# A nanobody against a SpoIIAA-like protein from Rufibacter

Target, the SpoIIAA-like protein: MTFRIIDTGMVTIARNPFYQLRVEETENRLYIIIKGAWDTQQELSHYAGHIKEALAILHPGFSILCDMREMGECSAAVQEIFLNVQRMIMAAGVDQIAEVHTLHNPGSEMAIELAKESKIPLNIFDSPEDALAWLSDLPTQP

Starting nanobody, numbered sequentially rather than by an antibody scheme: QVQLQESGGGLVQPGGSLRLSCAASGTISDILEMGWYRQAPGKERELVASIFIGGSTEYAESVEGRFTISRDNVKNTLYLQMNSLKPEDTAMYYCRDDDRESWGQGTQVTVSS

Backbone model:
């Protein structure tokens, strides 16, 4: 480790070929990027743990921006991972979740169906810019 | 897949300034994080500066106060304004789409008398 980056409010929890997790502390927000084909691999078994690390930094009333446009095919085993993570997020007190999808992508369609069943506070967008704008316009009450 | 091409590098004297540009082949307003990295001979590639979709920036300690990262979503271009350049800033500078881990080809910056 030759240099240190001065942390001005953004913390990277995980970055690998299947997902990235970053926390913006000043906004109390979690950024998730989901990509690649999700099956039963070693790095996917760490996903719930990395979510737990991110949640330890966040406070109840946090928001999530989750970009799923690059998500590939999903195996049945992945549903358990997503459901477990959704449970953790709800228990941690999430306020709103903005998900970004590419319409007609099979992986996105499966993710939408899972969100309906869990009844998480989800809003769907087709661009991260619109998702972020929506999250930023939400009222905050001290 | 967005392709990236850096420009603006060159030879400059200590204390001088350069502005690097990174032209993207497509829309960058949808990219959550972009960054500038550099690699000096015999060293590992390191992050210099990054900019997030909401406007937040991060800088390596060695460049804070001297370098400024910015992005122009209309021109689909990422910039690095480099002021008060020092010999230790000599490196190949790379633009990166951090979401997809895609790199540009690099542009050489040399700070020397």
């Amino acid at each position: 480790m030759t240099f240190r980056i001065i942390d001005t409010g953004m913390v990277t929890i995980a970055r690998n070929p299947f997902y990235q997790l970053r926390v913006e502390e000043t906004e109390n927000r979690l950024y998730i990027i989901i990509k690649g084909a999700w099956d039963t691999q070693q790095e996917l078994s760490h996903y719930a743990g990395h979510i737990k690390e991110a949640l330890a930094i966040l406070h109840p009333g946090f928001s999530i921006l989750c970009d799923m446009r690059e998500m590939g095919e999903c195996s049945a085993a992945v549903q358990e991972i997503f459901l477990n993570v959704q449970r953790m997020i709800m228990a941690a007190g999430v306020d709103q979740i903005a998900e970004v999808h590419t319409l007609h992508n099979p992986g996105s369609e499966m993710a939408i169906e899972l969100a309906k069943e869990s009844k998480i506070p989800l809003n769907i967008f087709d661009s991260p810019e619109d998702a972020l704008a929506w999250l930023s316009d939400l009222p905050t009450q001290p | 897949q967005v392709q990236l091409q850096e420009s603006g590098g060159g030879l400059v004297q200590p204390g001088g300034s350069l502005r690097l540009s990174c032209a993207a082949s497509g829309t960058i307003s949808d990219i959550l994080e972009m960054g500038w990295y550099r690699q000096a001979p015999g060293k590992e590639r390191e992050l210099v500066a990054s900019i997030f979709i909401g406007g937040s920036t991060e800088y390596a300690e060695s460049v804070e106060g001297r370098f400024t990262i910015s992005r122009d979503n209309v021109k689909n271009t990422l910039y690095l304004q480099m002021n008060s350049l020092k010999p230790e800033d000599t490196a190949m500078y790379y633009c990166r789409d951090d979401d997809r881990e895609s790199w540009g080809q690099g542009t050489q910056v040399t700070v020397s008398s």

Every structure and outcome here is a computed prediction, and none was tested at the bench.

## The CDR loops and the target's charged residues

The first step modified the binder through p.Gly54Pro/p.Arg100Tyr, and its predicted affinity fell. Gly54 in CDR2 had grazed target Leu132, while Arg100 in CDR3 had formed a salt bridge with target Glu70 despite the target's nearby Arg69. The variant could not be placed reliably, so a stiffened loop and a lost charge pair were only possible explanations.

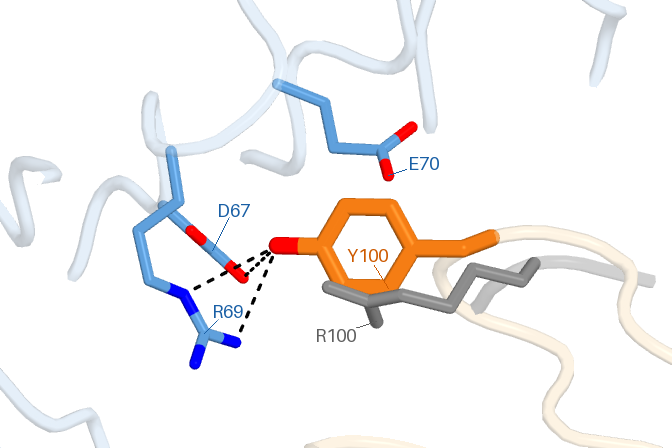
The p.Arg100Tyr swap beside target Asp67, Arg69 and Glu70, with the old side chain gray, the new one orange and target residues blue. Only one of the repeated predictions is pictured each time, with dashes for its possible hydrogen bonds; only those that persist from model to model count as bonds in the text.

The CDR3 mutant p.Arg96Lys/p.Asp98Asn was predicted to be affinity-neutral. Lys96 no longer held a positive charge near target Arg15, but Asn98 gave up the salt bridge to that arginine while still hydrogen-bonding to target Gln20. Binder Thr57 also lost its backbone bond to target Thr8. Relief and loss may have cancelled, and the starting sequence remained the working design.

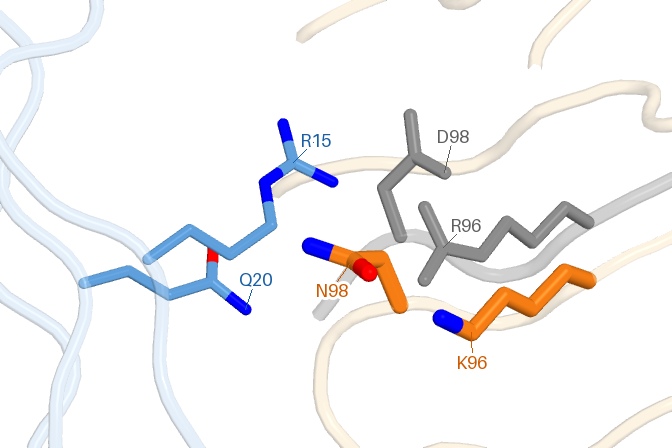
The p.Arg96Lys/p.Asp98Asn swaps with target Arg15 and Gln20.

One would expect the next variant, p.Ser29Ile/p.Glu58Tyr, to bind more weakly than the working design. Ser29 in CDR1 had hydrogen-bonded to target Glu129, which an isoleucine side chain cannot do. That may have outweighed removing CDR2's Glu58 from beside the like-charged target Asp7, although the new geometry was uncertain.

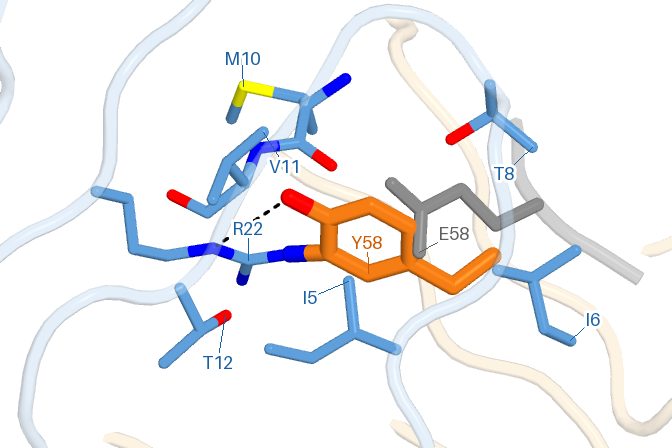
The p.Glu58Tyr swap among target Ile5, Met10, Thr12 and Arg22.

## The target's strands, from Glu24 to Leu65

Given p.Leu32Phe/p.Gly54Ser, predicted binding rose. Leu32 in CDR1 had rested against target Ile33 and Asp67, and the larger phenylalanine also reached target Leu65 and Pro128. Ser54 added a hydrogen bond to target Glu24, though Thr57 lost its bond to target Thr8. Fuller nonpolar packing, the new hydroxyl or both could have helped, and the pair entered the working design.

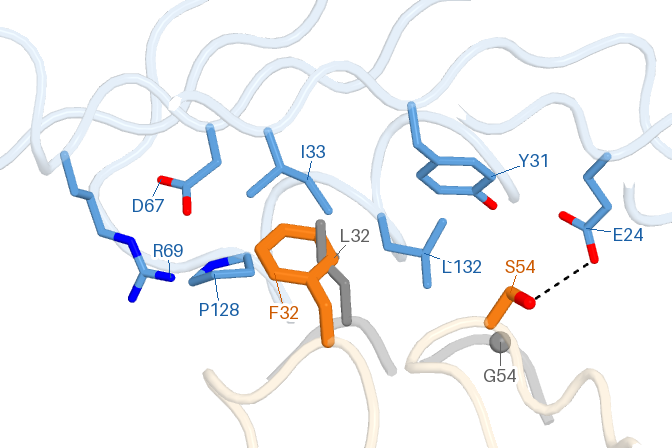
The p.Leu32Phe/p.Gly54Ser swaps with target Glu24, Ile33, Asp67 and Pro128.

The complex bearing p.Phe52Leu/p.Ser54Asp/p.Glu101Asp was predicted to be far looser than with the working design. Phe52 in CDR2 had lain against target Met10, Arg22 and Tyr31, whereas Glu101 in CDR3 had no steady partner. No dependable structure emerged, but Asp54 would put a negative charge where serine had bonded to target Glu24, a plausible source of repulsion.

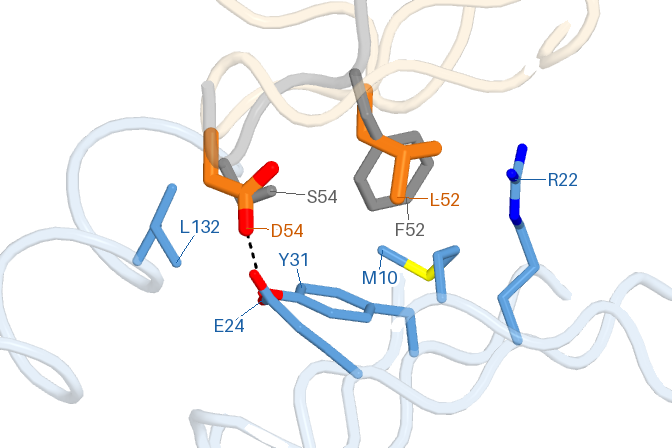
The p.Phe52Leu/p.Ser54Asp swaps near target Met10, Arg22, Glu24 and Tyr31.

In the p.Asp30Ser/p.Phe32His/p.Glu58Asp variant, computed recognition of the target was far poorer. In the working design, Asp30 and Glu58 had formed salt bridges with target Arg69 and Arg22, respectively. The swaps removed one acid, shortened the other and made the ring at 32 more polar. With the binder's placement unresolved, any of these could have been responsible.

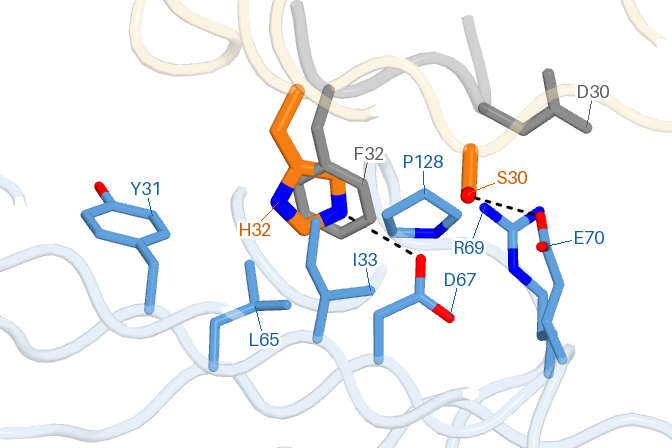
The p.Asp30Ser/p.Phe32His swaps with target Ile33, Leu65, Arg69 and Pro128.

The next step introduced p.Ser29Tyr/p.Thr57Lys, and predicted affinity fell steeply. Tyr29 still leaned on target Glu129 but lacked serine's hydrogen bond, and neighbouring Asp30 lost its salt bridge to target Arg69. Lys57 only brushed target Thr8, much as threonine had brushed target Asp7, so the contacts suggested that the trouble lay in CDR1.

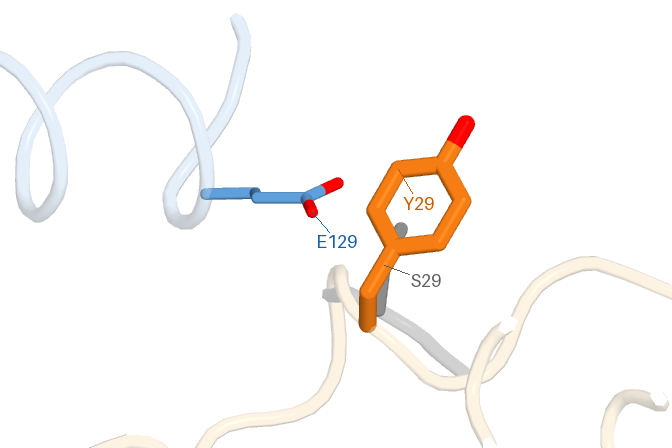
The p.Ser29Tyr swap beside target Glu129.

The mutant p.Glu33Ala/p.Ser54Leu/p.Ser56Trp was predicted to be strongly affinity-reducing. Alanine could not replace Glu33's salt bridges to target Arg15 and Arg22, nor leucine Ser54's bond to target Glu24. Tryptophan also added bulk where Ser56 had met target Met10. Lost polar pairing seemed a likely cause, though the model settled on no clear arrangement.

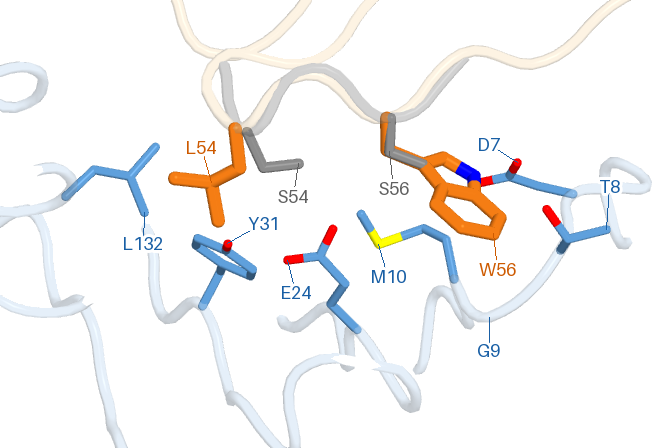
The p.Ser54Leu/p.Ser56Trp swaps laid onto the earlier design's pose, near target Met10, Glu24 and Tyr31.

One would expect p.Phe32Leu/p.Phe52Leu to bind much more weakly than the working design. Leu32 touched the same target residues as the ring had, while Leu52 kept target Met10 and Tyr31 but let go of Arg22. Binder Asp98 even gained a salt bridge to target Arg15. These contacts did not explain so large a drop.

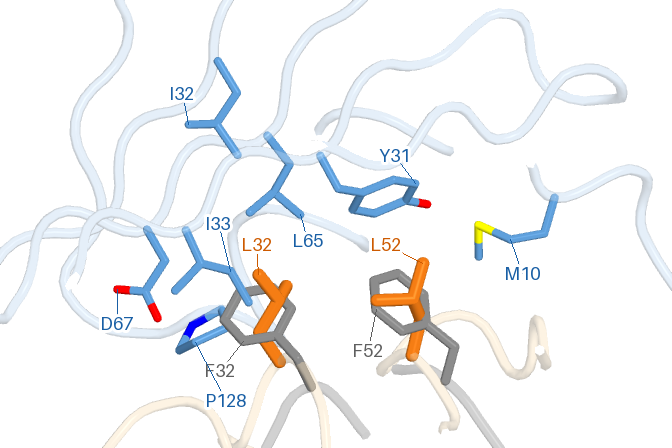
The p.Phe32Leu/p.Phe52Leu swaps against target Met10, Tyr31, Ile33 and Leu65.

## The binder's acids and the packing around them

With p.Glu33Asp/p.Glu58Gln/p.Asp99Gln, modelled binding dropped sharply. Glu33 had paired with target Arg15 and Arg22, and Glu58 with the latter, while Asp99 had scarcely reached target Lys35. Shortening one bridging acid and neutralising the other may have left those arginines poorly matched, but there was no trustworthy structure to check.

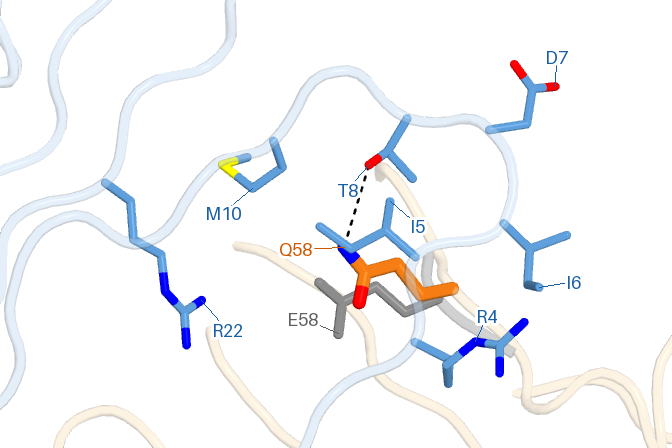
The p.Glu58Gln swap near target Ile5, Asp7 and Arg22.

The complex carrying p.Phe32Asn/p.Ser56Phe was computed to be far looser. Asn32 hydrogen-bonded to target Asp67 but no longer reached target Leu65. Phe56 spread beyond serine's contact with target Met10 onto Asp7 and Arg22, while binder Ser54 lost its bond to target Glu24. The new contacts apparently could not make up for the old.

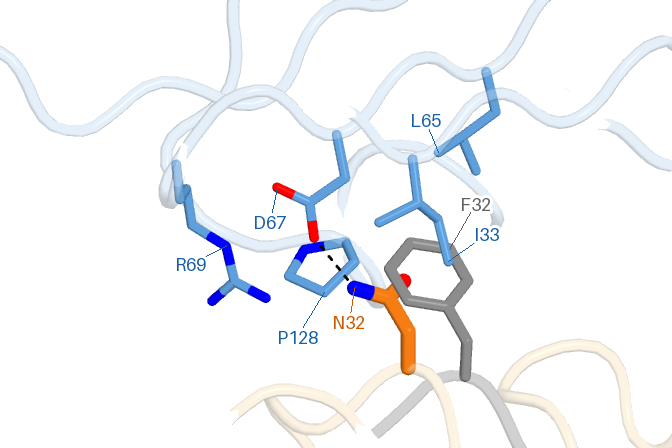
The p.Phe32Asn swap with target Ile33, Leu65, Asp67 and Pro128.

In the p.Phe32Gln/p.Ser54Gly/p.Thr57Ile variant, predicted recognition was far poorer than in the working design. Thr57 had been peripheral, so the likelier causes were a polar amide facing target Ile33 and Leu65 and the loss of the hydroxyl serving target Glu24. The variant's own contacts could not be assigned.

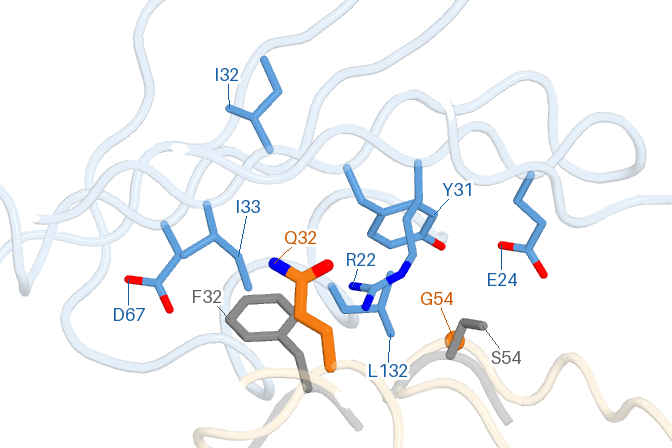
The p.Phe32Gln/p.Ser54Gly swaps near target Glu24, Tyr31, Ile33 and Asp67.

## CDR2 at target Tyr31 and CDR3 at target Lys35

The binder was next modified through p.Phe52Leu/p.Asp99Ser, and its predicted affinity rose. Leu52 kept target Met10 and Tyr31 but not Arg22, and Ser99 settled against target Ile33, whereas aspartate had only skimmed target Lys35. The whole binder shifted: its Glu58 and Asp98 gained salt bridges to target Arg15, although Arg96 approached the like-charged target Lys35, Asp30 lost its bridge to target Arg69 and Phe32 left target Pro128. Since Leu52 had appeared in losing combinations, its value probably depended on the accompanying swaps. Both changes were carried forward.

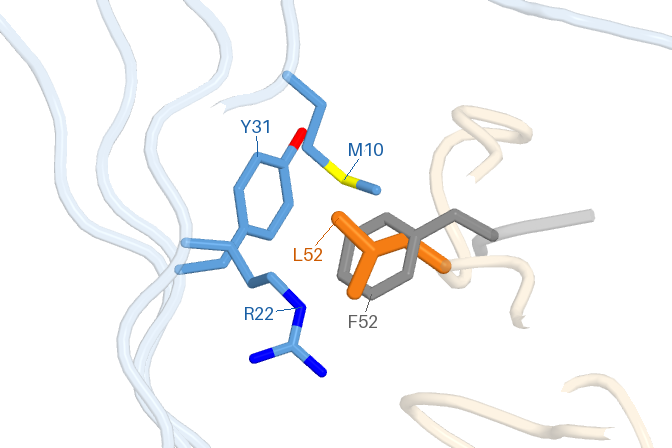
The p.Phe52Leu swap beside target Met10, Arg22 and Tyr31.

The mutant p.Leu52Ile/p.Ser54Ile was classed by prediction as strongly affinity-reducing. Both old residues had touched target Tyr31, with Leu52 also on target Met10 and Ser54 bonded to target Glu24. Isoleucine branches close to the backbone and has no hydroxyl, so both fit and bonding may have suffered, though the binding mode remained undefined.

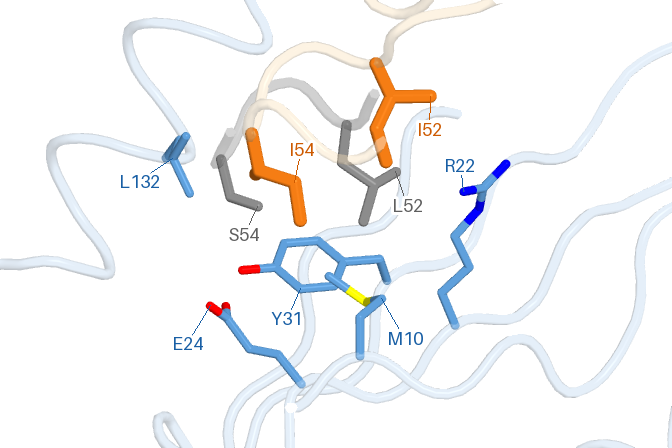
The p.Leu52Ile/p.Ser54Ile swaps with target Met10, Glu24 and Tyr31.

One would expect p.Ser54Asn/p.Asp98Glu/p.Ser99Asp to bind more weakly than the working design. Asn54 hydrogen-bonded to target Glu24 and Tyr31, but its neighbours Leu52, Ile53 and Ser56 lost interactions with target Tyr31, Leu132 and Glu24, respectively. Glu98 preserved aspartate's contacts. Asp99 traded target Ile33 for a salt bridge to target Arg69, close to the like-charged target Asp67. Either that repulsion or the unsettled CDR2 could have been the cost.

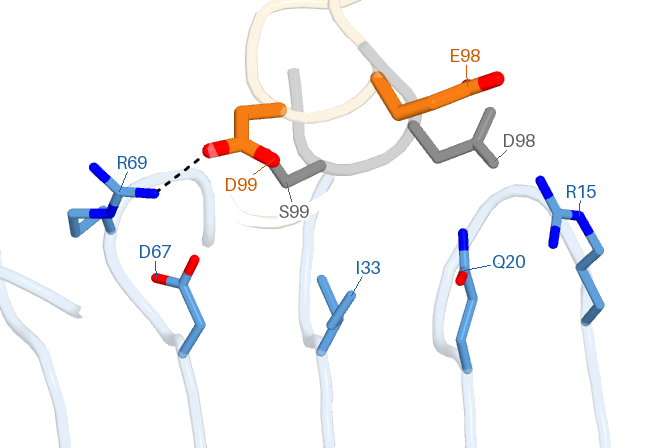
The p.Asp98Glu/p.Ser99Asp swaps near target Arg15, Ile33, Asp67 and Arg69.

Given p.Ile53Val/p.Asp98Glu/p.Arg100Tyr, predicted binding rose. The smaller Val53 kept isoleucine's contacts with Pro128, Glu129 and Leu132 on a target helix. Glu98 retained the salt bridge to target Arg15 and backbone bond to target Lys35, and added a hydrogen bond to target Gln20. Tyr100 lay against target Glu70 without arginine's positive charge near target Arg69. Phe32 also gained target Ile32 and Pro128, while Ser99 left target Ile33. Longer reach and less repulsion may both have contributed, and all three swaps joined the working design.

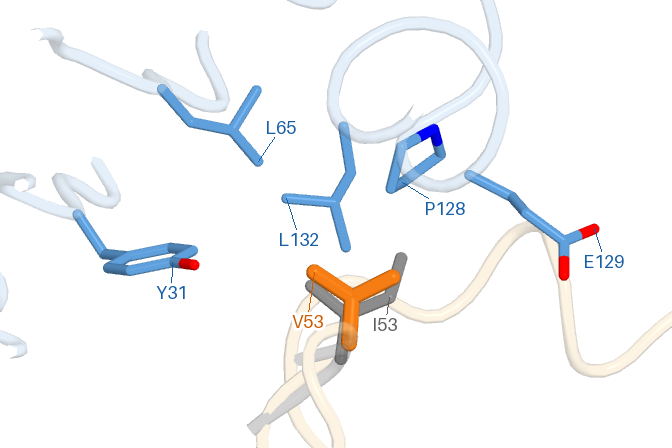
The p.Ile53Val swap against target Pro128, Glu129 and Leu132.

The complex bearing p.Leu52Val/p.Tyr100Trp was predicted to be far looser than with that design. Valine may have been too short to cover target Met10 and Tyr31 as leucine had, or tryptophan too bulky beside target Glu70. The modelled placement was too uncertain to tell.

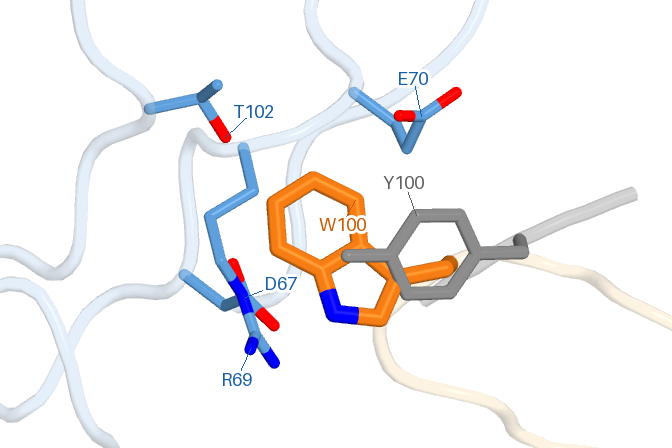
The p.Tyr100Trp swap laid onto the earlier design's pose, near target Asp67, Arg69 and Glu70.

In the p.Ser54Asp/p.Ser56Asn variant, modelled recognition was far poorer. Both serines had hydrogen-bonded to target Glu24. No credible arrangement was found for the variant, but aspartate at 54 would again replace a hydrogen-bond donor with a charge likely to repel that glutamate.

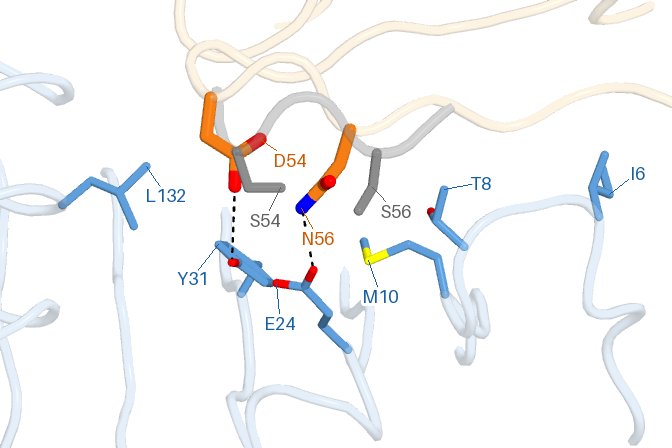
The p.Ser54Asp/p.Ser56Asn swaps with target Met10, Glu24 and Tyr31.

## The interface as a whole

The best design carried p.Leu32Phe/p.Phe52Leu/p.Ile53Val/p.Gly54Ser/p.Asp98Glu/p.Asp99Ser/p.Arg100Tyr. It was predicted to bind far better than the starting nanobody, with moderate confidence in the modelled interface.

Its sequence: QVQLQESGGGLVQPGGSLRLSCAASGTISDIFEMGWYRQAPGKERELVASILVSGSTEYAESVEGRFTISRDNVKNTLYLQMNSLKPEDTAMYYCRDESYESWGQGTQVTVSS

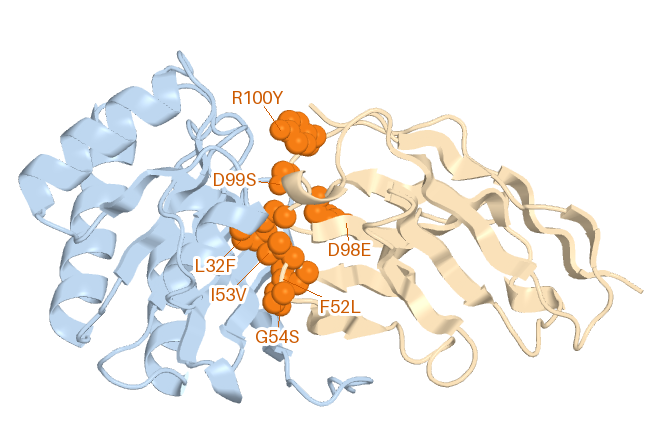
The whole final complex, with the target pale blue, the binder pale orange and side chains that differ from the start as orange spheres.

Because swaps always came in groups, preferences at single positions remain inferences. The predictions favor a large nonpolar ring at binder position 32, where phenylalanine covered target strand residues Tyr31 to Ile33 and Leu65 to Asp67, along with Pro128. Beside it, they favor medium-sized aliphatic side chains in the final combination: Leu52 on target Met10 and Tyr31, and Val53 on the helix.

Around that patch, they favor small hydroxyl side chains at binder positions 54 and 56 for target Glu24, and acids at 33 and 98 for target Arg15, with Glu33 also holding target Arg22. Where the target mixes charges at Asp67, Arg69 and Glu70, the best design presented uncharged Ser99 and Tyr100.

They disfavor smaller or polar replacements for binder Phe32, shortening or removing the acid at 33, and bulk at 29 or 56. Isoleucine or valine at 52 also appeared only in losing variants. Every step that replaced Ser54 lowered predicted binding, so the predictions favor keeping that serine and, in particular, keeping negative charge away from target Glu24.